Side-chain swaps in a nanobody aimed at a bacterial sulfur carrier

The target is the bacterial molybdopterin synthase sulfur carrier subunit: MATIFIPPSLQPLTDGVEKVELDVARVGDAVHSLEQQFPGIANRLCDGDQLAAGLQVSVDGSVRSMGLLSPLGTDSEVHFLPAIGGG

The starting binder is a nanobody (VHH): QWQLVESGGGLVQAGGSLRLSCTASGFTFSLFMMGWYRQTAGNEREWVAAITRRGVPNYADSVKGRFTISRDNAKNTVYLQMNSLKPEDTAVYYCAATLIDMERGTTKDRYWGQGTPVTVSS

The two are predicted to dock like this:
């Protein structure tokens, strides 16, 4: 089970849920699963096939350039973070 | 026995308005996130609007600014006010109730109404 942390700015849409345990293989699959439970959240995290402008994703403490295509392990921790500069 | 009953659908001209209602029974309404979905023949159900237990609304881009979701926990009812209707809003509209496991963030239960048809003529 990967653990997906909900950005604080989006927690009003998840009724205060801070994290979601999901059995998914890639970040994009995690976002799809989040959308099924919390409609509208994918529009905040993504623009089409890519992360939303100004966001990056961290998997196990490392920012991943593959974004939504990034693979997840059994105990992966996923955070969505603001992208700062040079992107 | 839980029940979700939608009402308020019908035939309306483009530019018109309708208000959909969905009344719940047989479960603790205030613990559920409520939503509206719509479906045209041959397609998957499309999310339209949702409202959290605490009353925070959210909308699909295609209806934002035209539709308003609200809930009245005292009446066990969720509403969808649909203004400035377009022919592309024609669909069967379904009410949904979702119970989330707050510790795991996963869905515990999900209930669907039978749907109320909306037709928007040009």
């Amino acid at each position: 089970m990967a653990t997906i942390f909900i950005p604080p700015s989006l927690q009003p849409l998840t009724d205060g849920v801070e994290k979601v345990e999901l059995d998914v293989a890639r970040v994009g699959d995690a976002v799809h699963s989040l959308e099924q439970q919390f409609p509208g959240i994918a529009n905040r995290l993504c623009d089409g096939d890519q992360l939303a402008a100004g966001l990056q994703v961290s998997v196990d403490g490392s920012v991943r350039s593959m974004g939504l295509l990034s693979p997840l392990g059994t105990d992966s921790e996923v955070h969505f973070l603001p992208a700062i500069g040079g992107g | 026995q839980w029940q979700l009953v939608e009402s308020g659908g019908g035939l309306v001209q483009a530019g018109g308005s309708l208000r959909l209602s969905c009344t719940a029974s047989g479960f603790t309404f205030s613990l559920f996130m409520m939503g509206w979905y719509r479906q045209t023949a041959g397609n998957e159900r499309e999310w339209v609007a949702a409202i959290t237990r605490r009353g925070v609304p959210n909308y699909a881009d295609s209806v934002k600014g035209r539709f308003t979701i609200s809930r009245d926990n005292a009446k066990n009812t969720v509403y969808l006010q649909m203004n400035s209707l377009k022919p592309e809003d024609t669909a069967v509209y379904y009410c949904a109730a979702t119970l989330i496991d707050m510790e795991r963030g996963t869905t515990k239960d999900r209930y669907w109404g039978q749907g109320t048809p909306v037709t928007v003529s040009s």

The site on the target includes helical residues Pro12, Leu13, Gln36 and Gln37, loop residues Asp15 to Val17 and Phe38 to Gly40, and a strand carrying Glu21. Numbering runs sequentially along each chain, without an antibody scheme. Every structure and every effect on binding described here is computed rather than measured. Each mutant is made from the running best, initially the starting nanobody.

We begin with T52V/R53Y in the binder's CDR2. Thr52 rests against target Leu13 and Asp15, while Arg53 holds Asp15 through packing, a salt bridge and a hydrogen bond from its own backbone. Benchmarked against the running best, the mutant ranks far lower for predicted binding. It has no reliable modelled placement. Losing the charge pair is a plausible cause, but the swaps cannot be judged separately.

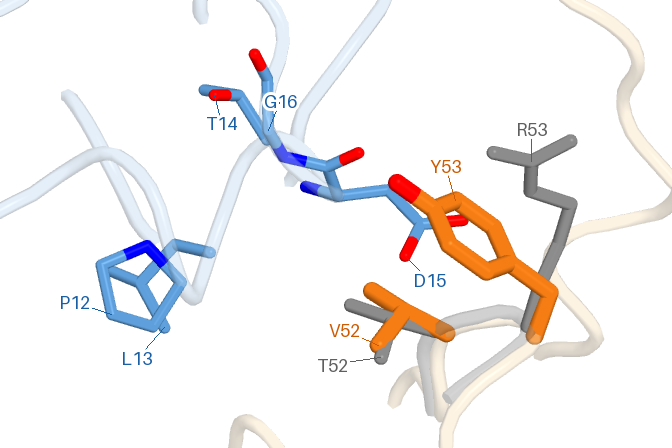
T52V/R53Y laid onto the earlier design's pose near target Leu13 and Asp15, with old side chains gray, new ones orange and target residues blue. Each close-up shows one of several predicted models, with close polar atoms joined by dashes; the discussion ignores those that don't recur across predictions.

T107V alters CDR3, where the backbone of Thr107 hydrogen-bonds to target Gln37. Predicted binding is about on par with the running best, so the swap is not kept. Val107, similar in shape to threonine, packs against Gln37, perhaps offsetting the hydrogen bond that disappears.

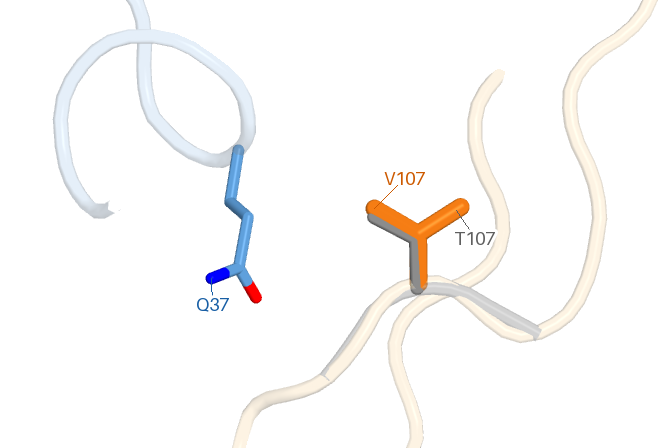
T107V beside target Gln37.

V56A/R104G changes binder Val56, which leans on target Pro12, and Arg104, which pairs backbone to backbone with target Glu21. According to the prediction, the binder becomes far worse at holding the target. No trustworthy complex emerges. Alanine may cover too little of Pro12, glycine may slacken CDR3, or both.

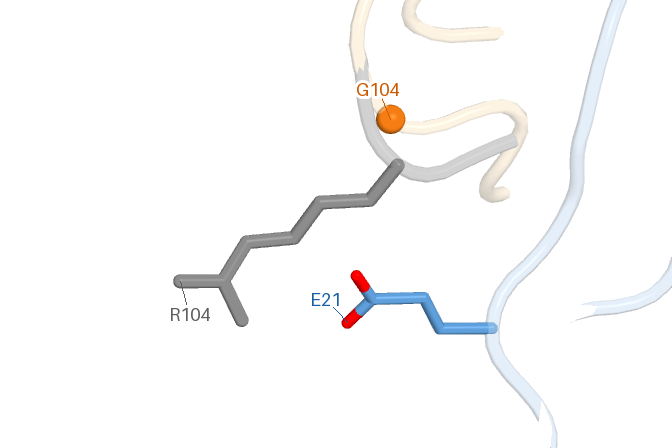
The R104G swap beside target Glu21.

T52H replaces the threonine lying against target Leu13 and Asp15. This mutant ranks below the running best for computed binding. His52 keeps those neighbors and hydrogen-bonds to the Leu13 backbone, but binder Met33 comes off target Phe38. The larger ring may gain its bond at the cost of nearby packing.

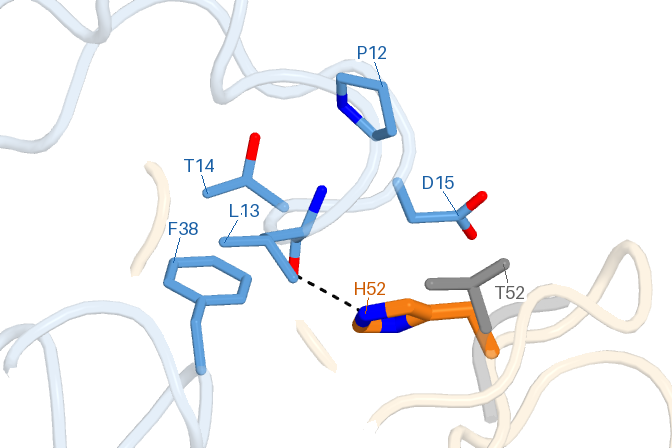
T52H with target Leu13, Asp15 and Phe38.

T52Y puts tyrosine at that same contact with target Leu13 and Asp15. The binder is expected to be looser than the running best. Its placement is uncertain, but together with histidine the result suggests little room for a ring here.

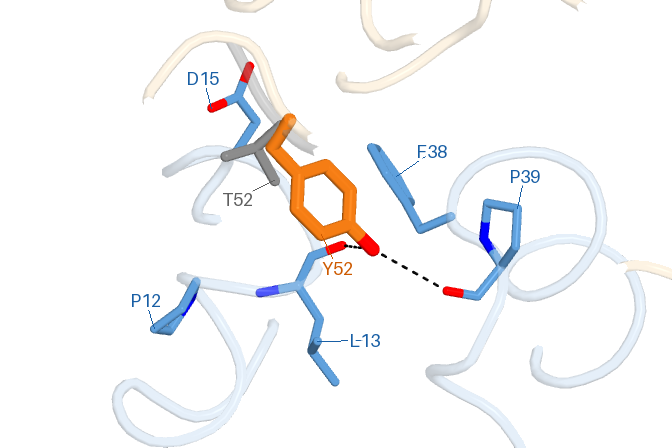
T52Y among target Leu13, Asp15, Phe38 and Pro39.

T107G strips the side chain from the threonine whose backbone bonds to target Gln37. The prediction makes this binder much worse at holding the target, and leaves its position unresolved. Since valine is tolerated, the hydroxyl seems dispensable; glycine probably removes useful bulk or makes the loop too flexible.

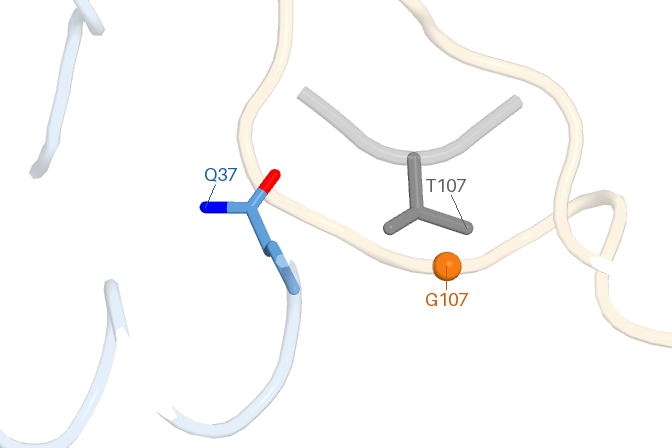
T107G laid onto the earlier design's pose beside target Gln37.

In N58H/R104Q, the outgoing Asn58 touches target Leu13 and hydrogen-bonds to the backbone of Pro39, while Arg104 makes the backbone link to target Glu21. Against the running best, the mutant ranks far lower for predicted binding. Without a dependable structure, contacts cannot explain the drop or assign it to either swap.

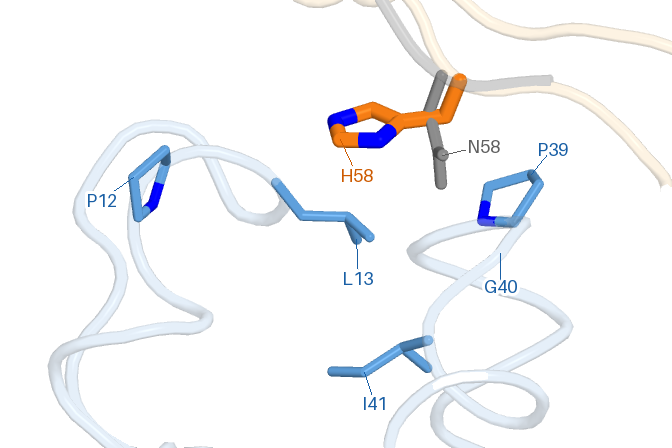
The N58H swap near target Leu13, Pro39 and Gly40.

M33N changes the CDR1 methionine that sits against target Phe38. Modelled binding is looser than for the running best. Asn33 only grazes Asp15 and Phe38. Binder Ala50 gains contact with target Pro39, but binder Thr52 leaves Leu13 and Asp15, and Arg53 loses its backbone bond to Asp15. A short polar side chain seems a poor substitute for methionine against an aromatic ring.

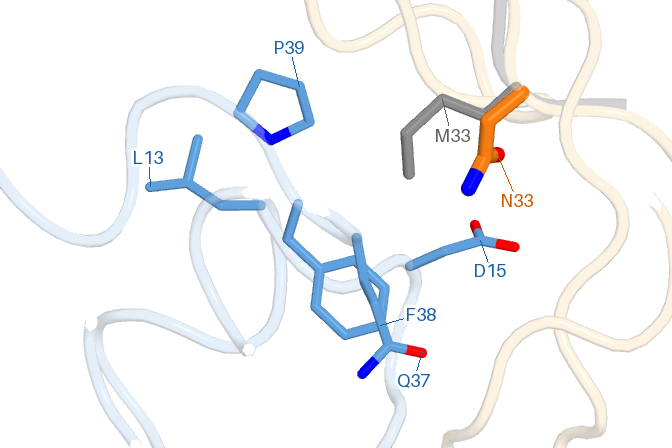
M33N with target Leu13, Asp15, Phe38 and Pro39.

N58Y replaces the asparagine that touches target Leu13 and bonds to the Pro39 backbone. According to the prediction, the binder holds the target less well. Tyr58 still packs against Leu13 and now bonds to that residue's backbone instead. Binder Arg53 gains a bond to the target's Asp15 backbone, but Val56 leaves target Pro12. The new bonds apparently do not repay the lost contacts.

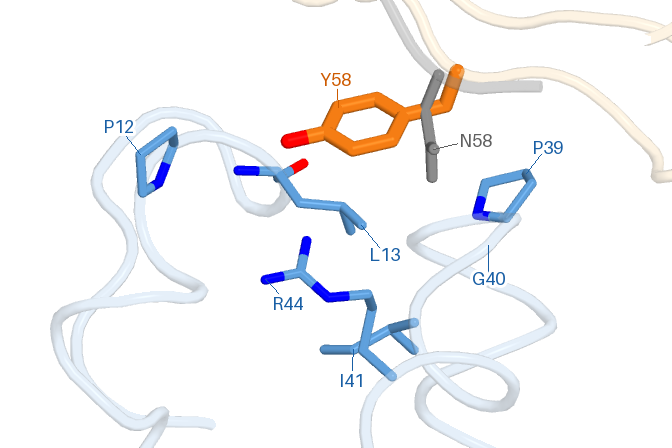
N58Y near target Pro12, Leu13 and Pro39.

R54G removes a CDR2 arginine that packs against target Asp15 and forms a salt bridge with it. The mutant ranks about level with the running best for predicted binding and is not kept. Gly54 scarcely reaches Asp15, so this salt bridge seems to add little, perhaps because binder Arg53 already pairs with that charge.

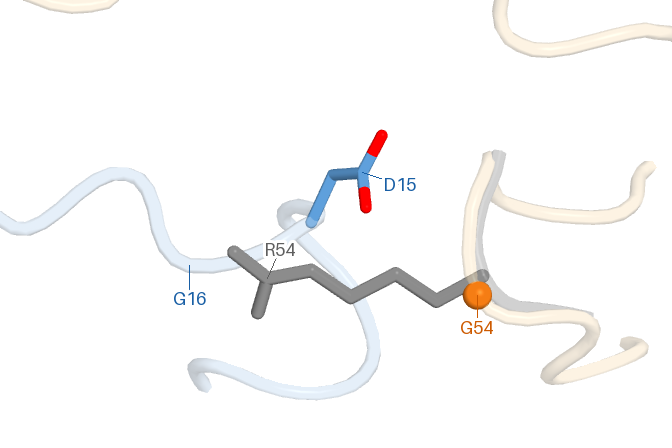
R54G beside target Asp15 and Gly16.

R104K exchanges one positive side chain for another at the backbone link to target Glu21. Expected binding is on par with the running best, and arginine stays. Lys104 preserves the link, which makes sense for a bond between main-chain atoms.

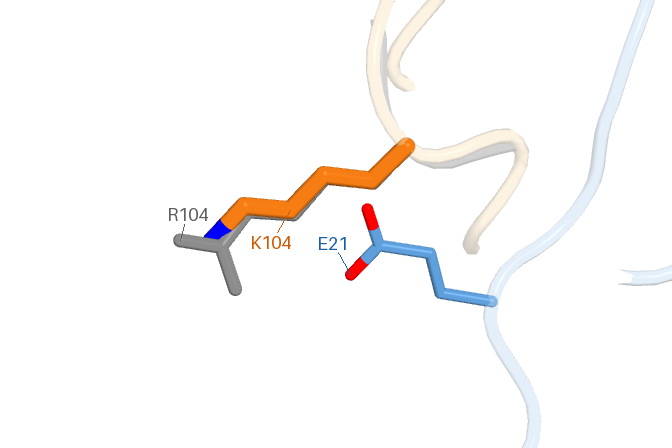
R104K beside target Glu21.

V56Y/T107I replaces the valine on target Pro12 and the threonine bonded to target Gln37. The prediction makes the binder better at holding the target, and this becomes the running best. Tyr56 covers Pro12 and Leu13 and hydrogen-bonds to target Arg44, while Ile107 packs against Gln37; binder Asn58 loses touch with Leu13. Broader nonpolar contact probably helps, although neither swap is tested alone.

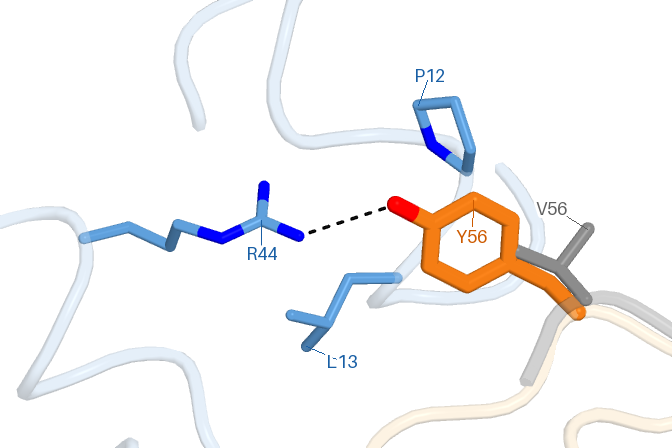
The V56Y swap with target Pro12, Leu13 and Arg44.

R54S, on this new background, replaces the arginine still salt-bridged to target Asp15. Benchmarked against the running best, the mutant ranks higher for predicted binding and is carried forward. Ser54 hardly meets Asp15, so direct contacts do not explain the gain. Serine might shed a redundant charge without the flexibility of glycine, though glycine was tried on a different background.

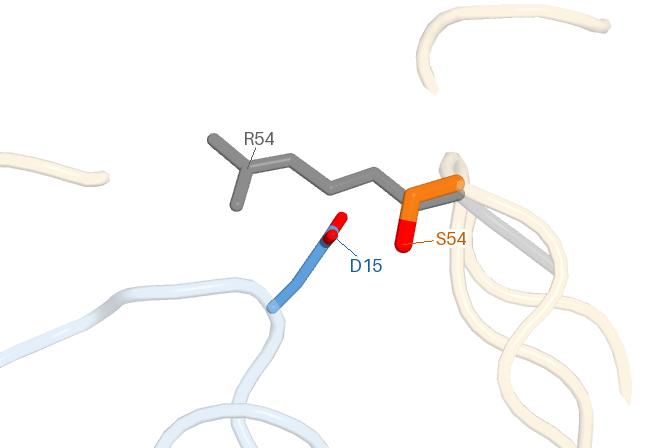
R54S beside target Asp15.

Y56S exchanges the tyrosine lying over target Pro12 and Leu13, whose bond to Arg44 is absent from the current model. The binder is predicted to be looser than the running best. Ser56 merely brushes Pro12, and binder Thr52 loses Leu13. This supports the idea that the ring earns its place by covering a nonpolar patch.

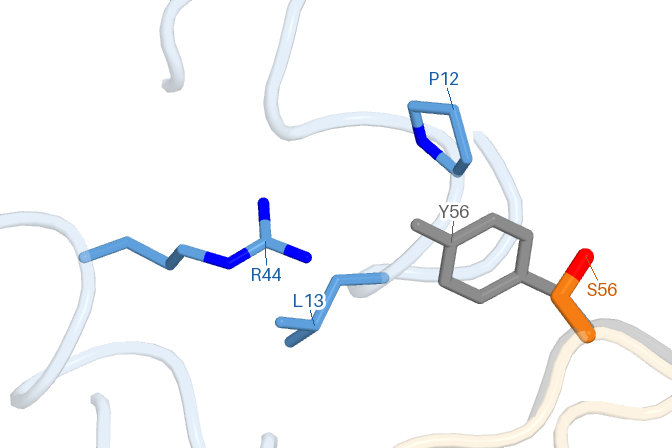
Y56S with target Pro12, Leu13 and Arg44.

M102R changes the CDR3 methionine resting on target Val17. According to the prediction, the binder holds the target better, and it becomes the running best. Arg102 forms a salt bridge with target Asp15 and hydrogen-bonds to its backbone. Engaging both parts of that residue seems to outweigh the loss of Val17 packing, of binder Thr52's contact with Leu13, and of binder Arg53's backbone bond to Asp15.

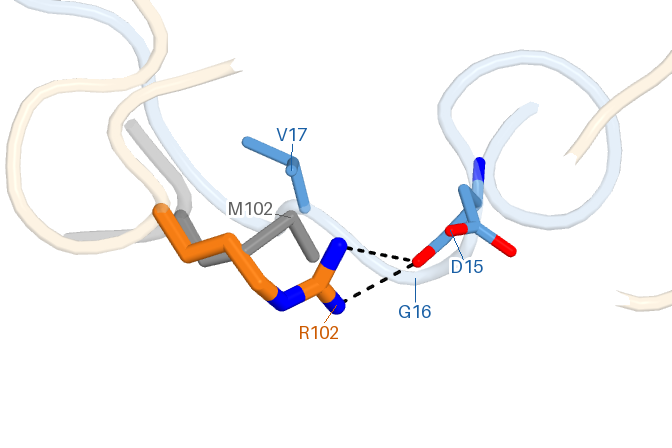
M102R with target Asp15, Gly16 and Val17.

I107P replaces the isoleucine packed against target Gln37. The mutant ranks below the running best for computed binding. Pro107 still lies against Gln37, so the contacts offer no explanation. Proline's constrained backbone may suit this loop poorly.

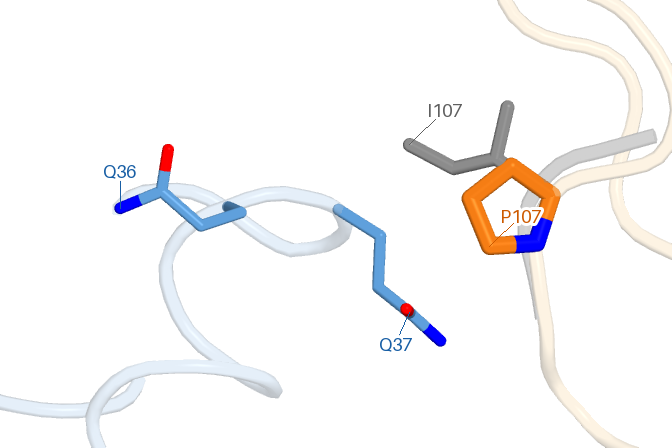
I107P beside target Gln36 and Gln37.

N58F substitutes phenylalanine for the asparagine bonded to the target's Pro39 backbone. Modelled binding is far looser than for the running best. Phe58 packs against target Leu13, but its side chain cannot make that hydrogen bond, and binder Ile100 loses a contact with target Gln37. As with tyrosine, a ring seems unable to replace the small amide's link to Pro39.

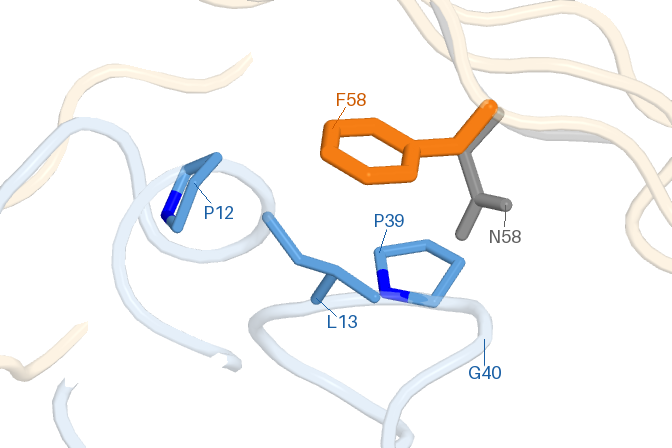
N58F near target Leu13, Pro39 and Gly40.

G105N adds a side chain to a CDR3 glycine whose backbone hydrogen-bonds to target Gln37 in the running best. The prediction makes the binder far worse at holding the target. No convincing bound arrangement results. The loop may need glycine's small size or backbone freedom here.

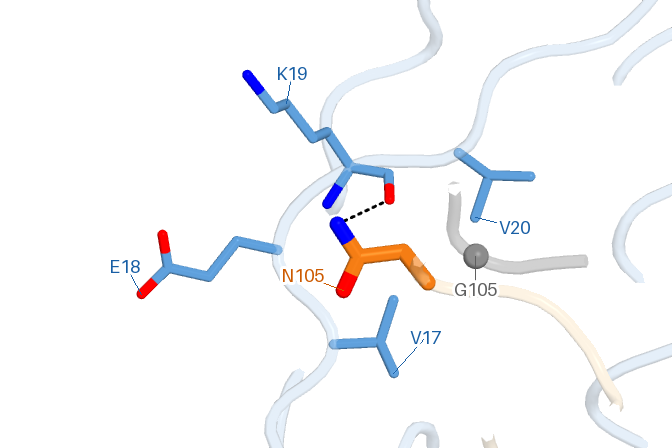
G105N near target Val17, Glu18, Lys19 and Val20.

S54T/R102I changes binder Ser54, which skims target Asp15, and Arg102, which grips its side chain and backbone. Against the running best, the mutant ranks far lower for predicted binding. Thr54 stays at the fringe of Asp15 and Ile102 only just reaches target Val17, although binder Thr52 regains Leu13 and Arg53 regains its backbone bond. Losing the arginine is the likelier cause, but the swaps are not separated.

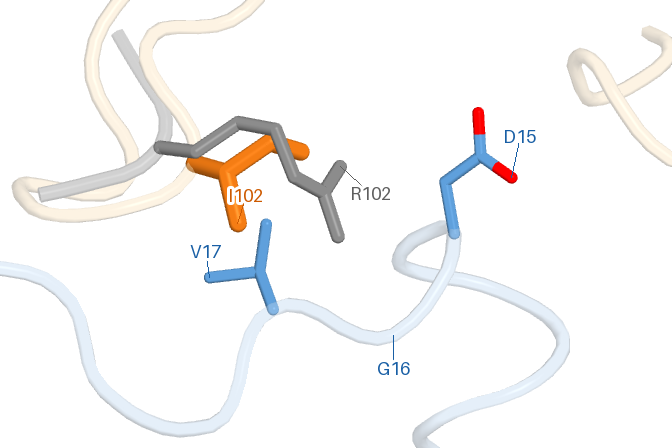
The R102I swap with target Asp15, Gly16 and Val17.

The overall best design carries R54S/V56Y/M102R/T107I, has a confidently modelled interface, and ranks far above the start for predicted binding. Its sequence is: QWQLVESGGGLVQAGGSLRLSCTASGFTFSLFMMGWYRQTAGNEREWVAAITRSGYPNYADSVKGRFTISRDNAKNTVYLQMNSLKPEDTAVYYCAATLIDRERGTIKDRYWGQGTPVTVSS

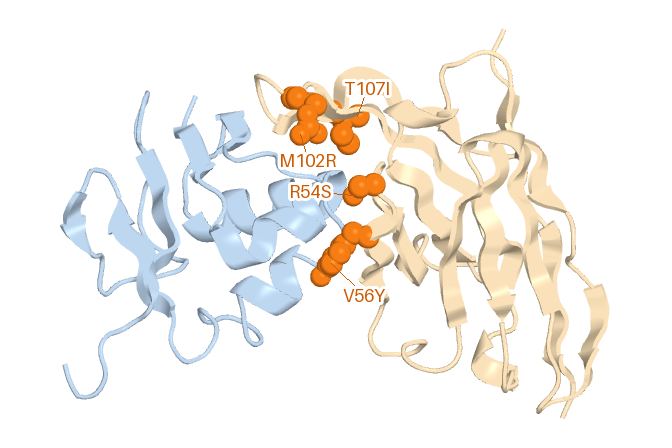
The whole final complex, with the target pale blue, the binder pale orange and the side chains that differ from the start as orange spheres.

The predictions favor a binder that covers the target's nonpolar patches and meets Asp15 with well-placed positive charge. For coverage, they favor a large side chain such as Tyr56 over target Pro12 and Leu13, hydrophobic Met33 against Phe38, and a branched residue such as Ile107 against Gln37. For charge, binder Arg102 and Arg53 pair with Asp15, while position 54 does better with serine than with another arginine.

The predictions also favor keeping compact Thr52, the amide of Asn58 bonded to the target's Pro39 backbone, and glycine at 105. Position 104 holds its backbone link to target Glu21 as either arginine or lysine, and in the final model the arginine adds a salt bridge. Binder Trp47 on Pro39 and Gly40, Ile100 on Gln37 and Phe38, and Arg110 bonded to the Gln36 backbone complete the interface, though none is varied. The changes to avoid, on this computed evidence, are rings at binder positions 52 and 58, short polar side chains at 33 and 56, asparagine at 105, and glycine or proline at 107.